Substitutions in a minibinder against an amidohydrolase-related domain-containing protein

Our target is an amidohydrolase-related domain-containing protein, with this sequence: MSANPKKITALTNVRIFDGNRILDPSTVIIDGEAIGSTDATPTETIDANGAVLLPGLIDAHIHLHGPENLAQLADHGVTTAFDMATWPLELLTSLRNHPGVITNILACGIPATAPGSIHSCMPTLPAEALLSTAADGEKFVTDRVAEGADYIKVVADVPGPTQETVDAIVRTAHQYGKKVIAHAVTTVATAMAQAADVDVITHVAMDRQFNEEEITAMVRNHRISIPTLVMMKRVAERRGAKYDIARQNVAALHRAGVPILAGTDANTAPGSPATVAHGVTLHEELELLVDCGLSPVEVLRAATSLPARYFGLTDRGVVAPGYRADLVLVRGDPTEDIRVARNIEGIWIGGSDT

The minibinder we start from, our first template, is this: MDVEEKLERIAELVEKLEKENERTYDILDMILDSFEELKDKEYIEKMLKRMLEMKNPDIKELAEIMLELVKNDPDIEEIKKVFKEVRR

Every structure and binding effect I describe is computed, and none is measured.

We begin with a candidate carrying R23Y in helix 2 and E53I in helix 3. The binder's R23 forms a salt bridge with target D157 and a hydrogen bond to the backbone of target V158, while E53 only grazes target G116. What the pair produces is weaker predicted binding, so we keep the template. Y23 rests against target I118 and P159, I53 meets target P115, and binder E22 leaves target R239. The new nonpolar contacts probably cannot repay the loss of arginine's charge pairing and hydrogen bond.

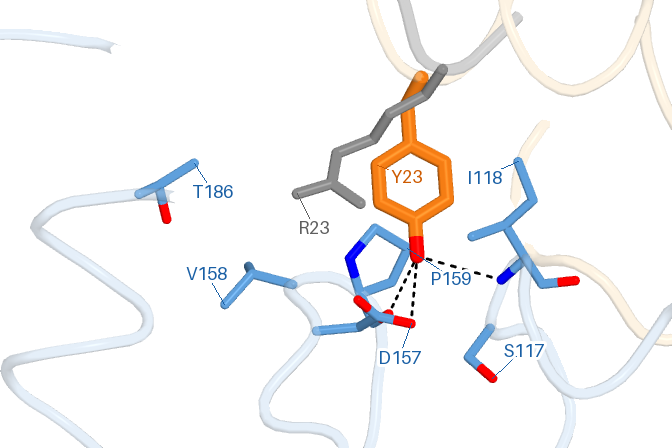
R23Y is shown near target I118, D157, V158 and P159, with the old side chain gray, the new one orange and the target's residues blue. Throughout, dashed lines are the polar contacts of just the one model drawn; only those that persist from model to model count as bonds in the text.

Next we try R23H with K46A. Besides R23's polar contacts, this involves K46 in helix 3, which leans on target P123 and hydrogen-bonds to its backbone. Now, when it comes to these substitutions, predicted binding gets worse, and the template stands. H23 lies against target I118 and P159, A46 still touches P123 without the hydrogen bond, and binder M54 picks up target C121. Both positions give up polar interactions, so either could be responsible.

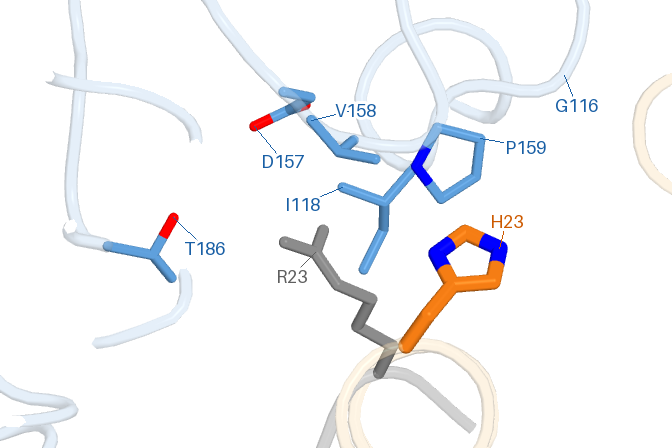
R23H is shown with target I118, D157, V158 and P159.

This candidate combines D29H and Y43E. D29, in helix 2, makes a salt bridge with target R238, and Y43, in helix 3, sits against target P123. Predicted binding with these substitutions roughly holds, and we adopt neither. H29 only brushes R238, E43 only brushes target T124, and binder K46 and M47 lose P123. Meanwhile binder M30 gains target G271 and binder S34 gains P123, so perhaps gains and losses cancel.

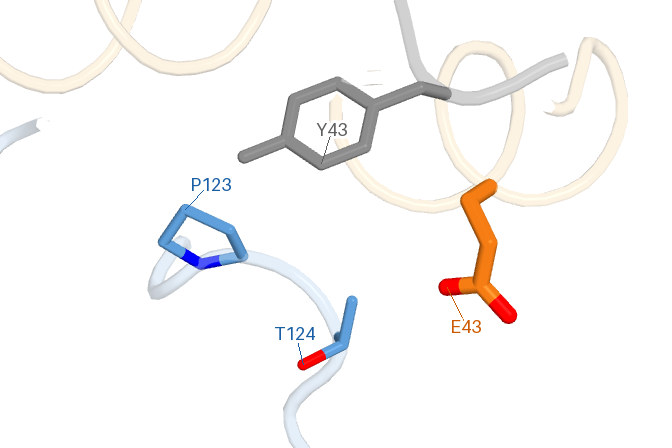
Y43E appears beside target P123 and T124.

Now we pair Y43E with S34Y. Y43 again starts on target P123, while S34, in helix 2, has no lasting contact with the target. My guess, going by the prediction, is that the pair strengthens binding, and it becomes the template. Y34 reaches target C121 and M122, E43 keeps contact with P123, and binder M47 gains C121. An aromatic ring plausibly covers a nonpolar stretch of loop that serine is too short to reach, although we never see S34Y alone.

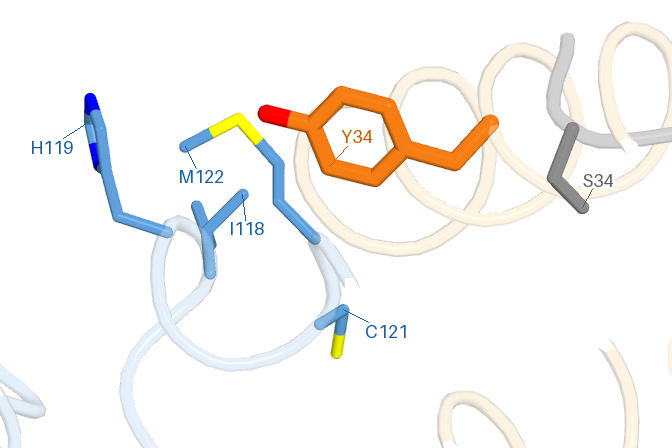
S34Y is shown near target C121 and M122, with the old binder laid onto the new pose.

Our next substitutions are R23Q and R50F. R23 still holds target D157 and V158. R50, in helix 3, lies against target S120 and hydrogen-bonds to the backbones of target S120, M122 and L125. Once these are introduced, the design becomes a far weaker binder in the prediction, and we discard it. No reliable bound arrangement emerges, so I have no new contacts to describe. Phenylalanine's side chain cannot donate hydrogen bonds and glutamine carries no charge, so two anchors may be failing together.

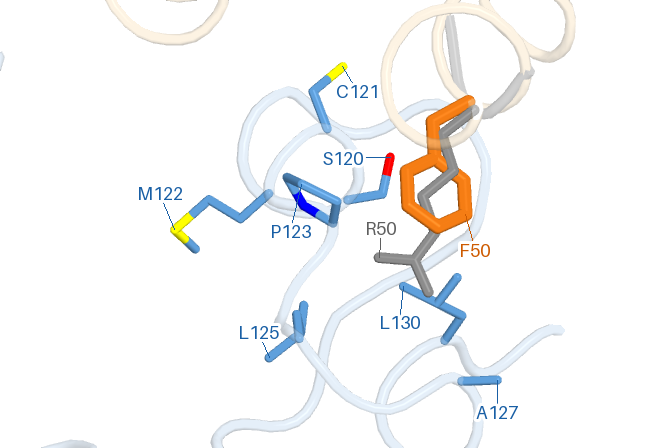
R50F is shown near target S120, M122 and L125, with the variant laid onto the earlier design's pose.

Take Y25I with M54V. Y25, in helix 2, has no consistent target partner, and M54, in a binder loop, touches target G116. What these produce, where the target is concerned, is weaker modelled binding, so the template stays. I25 also finds no partner, V54 still touches G116, and binder R50 gains target L130. The contacts do not explain this loss.

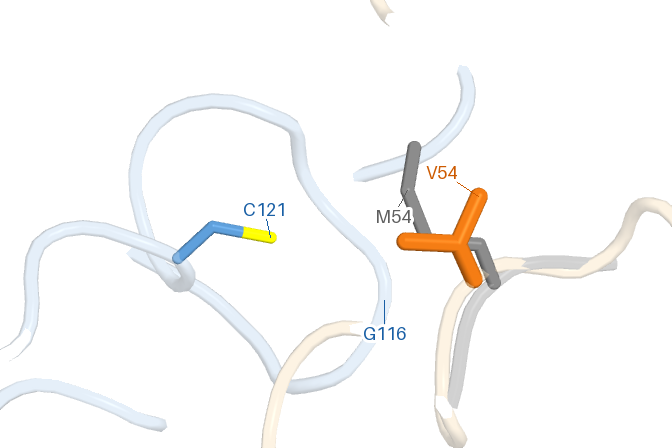
M54V appears with target G116 and C121.

Here we combine E22K with R50F. E22, in helix 2, just grazes target R239, and R50 has its hydrogen bonds to the target's loop backbone. When it comes to this pair, predicted binding gets far worse, and we keep neither substitution. Again the binder cannot be placed with confidence. R50F is common to both collapses, which points to those hydrogen bonds, though a lysine near the positive R239 could also hurt.

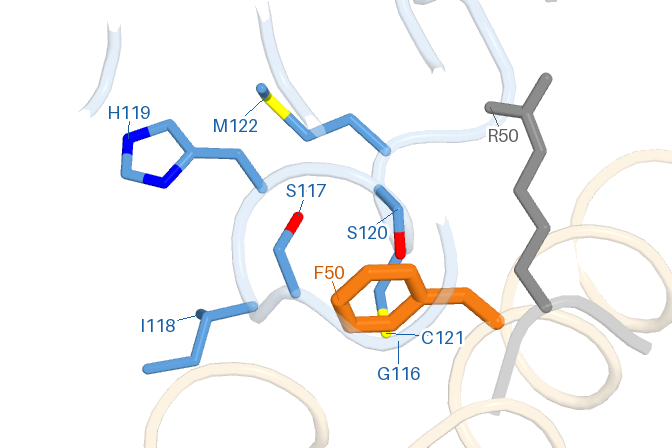
R50F is shown by target S120, C121 and M122, with the variant superimposed on the earlier design's pose.

We turn to M30I and K55P. M30, in helix 2, rests on target I118, while the binder's loop residue K55 makes no stable contact. Computed binding with these substitutions improves, and both enter the template. I30 keeps I118 and adds target R239, and P55 settles against target P159. Both extend the contact surface, and proline may also stiffen the loop, so I cannot divide the credit.

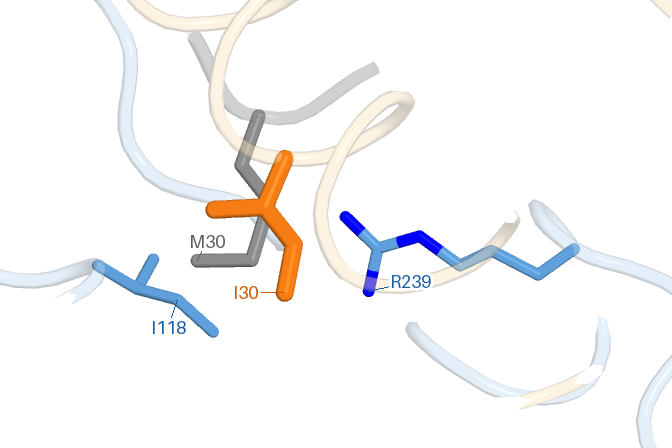
M30I is shown with target I118 and R239.

Now consider E37S and D75N. E37, in helix 2, lies against target P270 and G271, and D75, in helix 5, has no regular target contact. My reading of the prediction is that the pair strengthens binding, so we carry both forward. S37 touches just P270, N75 remains unengaged, and binder Y25 now meets target R239. A small, neutral side chain may fit this target loop more comfortably, though D75N also removes a negative charge and could contribute indirectly.

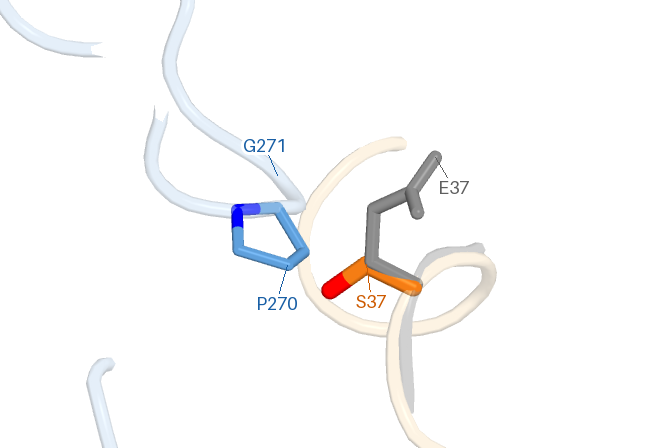
E37S appears beside target P270 and G271.

The next candidate carries D29W and S37F. In the template, D29 forms salt bridges with target R238 and R239, and S37 touches target P270. Once both aromatics are introduced, the design becomes a weaker predicted binder, and we set it aside. W29 finds no lasting contact, F37 lies on P270 and target G271, and binder Y34 loses G271. Losing the acid that faces the arginines is a likely cost, and F37 may also displace Y34.

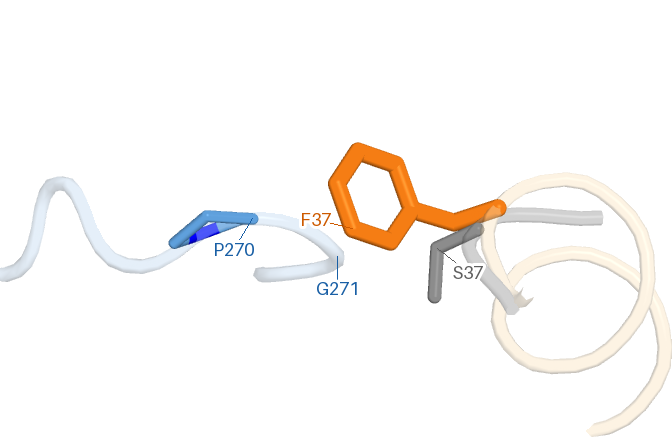
S37F is shown with target P270 and G271.

We also try I31V with S37T, both in helix 2. I31 sits against target C121, and S37 against target P270. What these produce is weaker computed binding, leaving the template unchanged. V31 loses C121, while T37 keeps P270. Binder D33 gains a hydrogen bond to the backbone of target G271 and binder Y34 gains target P123, but binder Y25, D29 and I30 all lose target R239. Valine may be too short, or threonine's branch may nudge the helix.

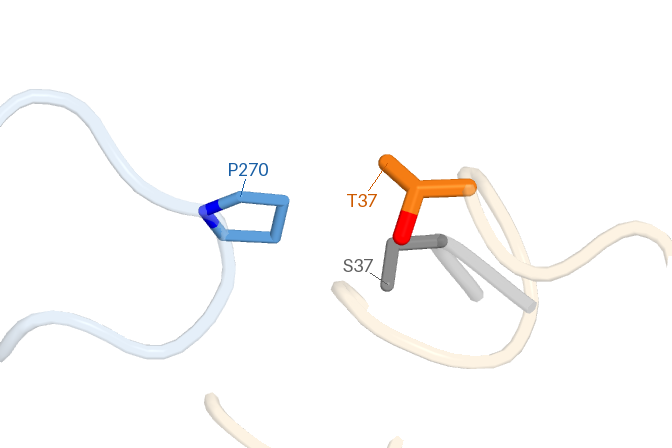
S37T is shown next to target P270, with the old binder laid onto the new pose.

Then we have E22P and R87Q. E22 by now has no steady partner on the target, and the binder's loop residue R87 sits near the like charge of target R238. Now, when it comes to these two, modelled binding gets far worse, so the template remains. Neither new residue engages the target, binder R23 loses its hydrogen bond to target V158, and binder Y25 loses target R239. I suspect that proline, lacking a backbone amide hydrogen, distorts helix 2 beside R23 and outweighs any relief from repulsion.

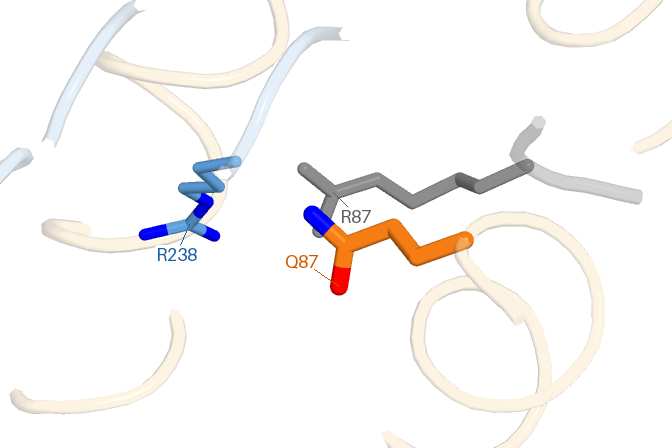
R87Q appears with target R238.

Consider E53L with V86W. E53 touches target P115, and V86, in helix 5, has no persistent target contact. Predicted binding with this pair more or less holds, and we retain the template. L53 only skims target P115 and G116, and W86 stays unengaged. Binder Y34 trades target G271 for I118 and P123, and binder D33 gains G271, while binder E43 loses P123 and binder K46 loses its hydrogen bond. These shifts seem to balance.

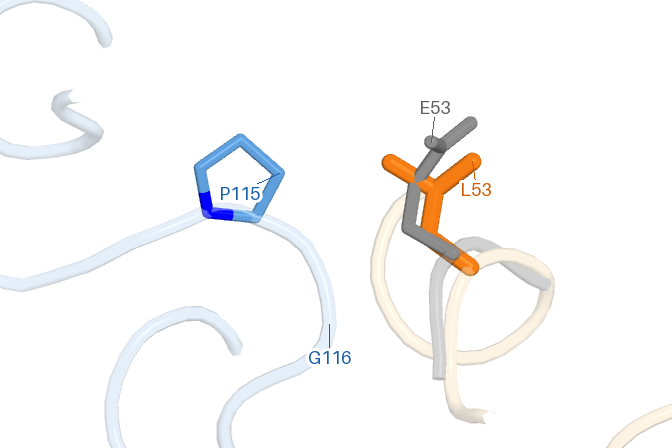
E53L is shown near target P115 and G116.

Our best design therefore carries M30I, S34Y, E37S, Y43E, K55P and D75N. It is predicted to bind far better than the start, with a confidently modelled interface, and reads: MDVEEKLERIAELVEKLEKENERTYDILDIILDYFESLKDKEEIEKMLKRMLEMPNPDIKELAEIMLELVKNDPNIEEIKKVFKEVRR

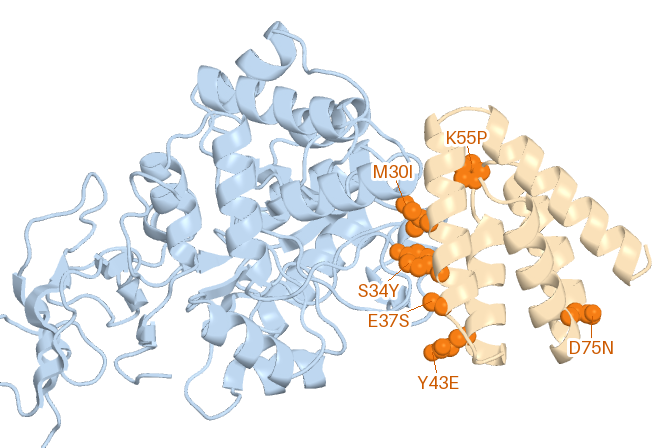
The whole final complex has the target in pale blue, the binder in pale orange and the side chains that differ from the start as orange spheres.

So what does this target want? The predictions favor arginine at binder position 50, donating hydrogen bonds to the backbone of target S120, M122 and L125, and arginine at 23, engaging target D157 and V158. They lean toward an acid at 29 facing target R238 and R239, and lysine at 46 by target P123, although some candidates lose these interactions with little net change.

Around those anchors, they favor nonpolar contact: isoleucines at 30 and 31 against target I118 and C121, tyrosine at 34 over target C121 and M122, and proline at 55 against target P159, with a small serine at 37 by target P270. Remembering that every substitution comes with a partner, they argue against trading the anchoring arginines for rings, enlarging serine 37, shortening isoleucine 31, or putting proline into helix 2 at position 22.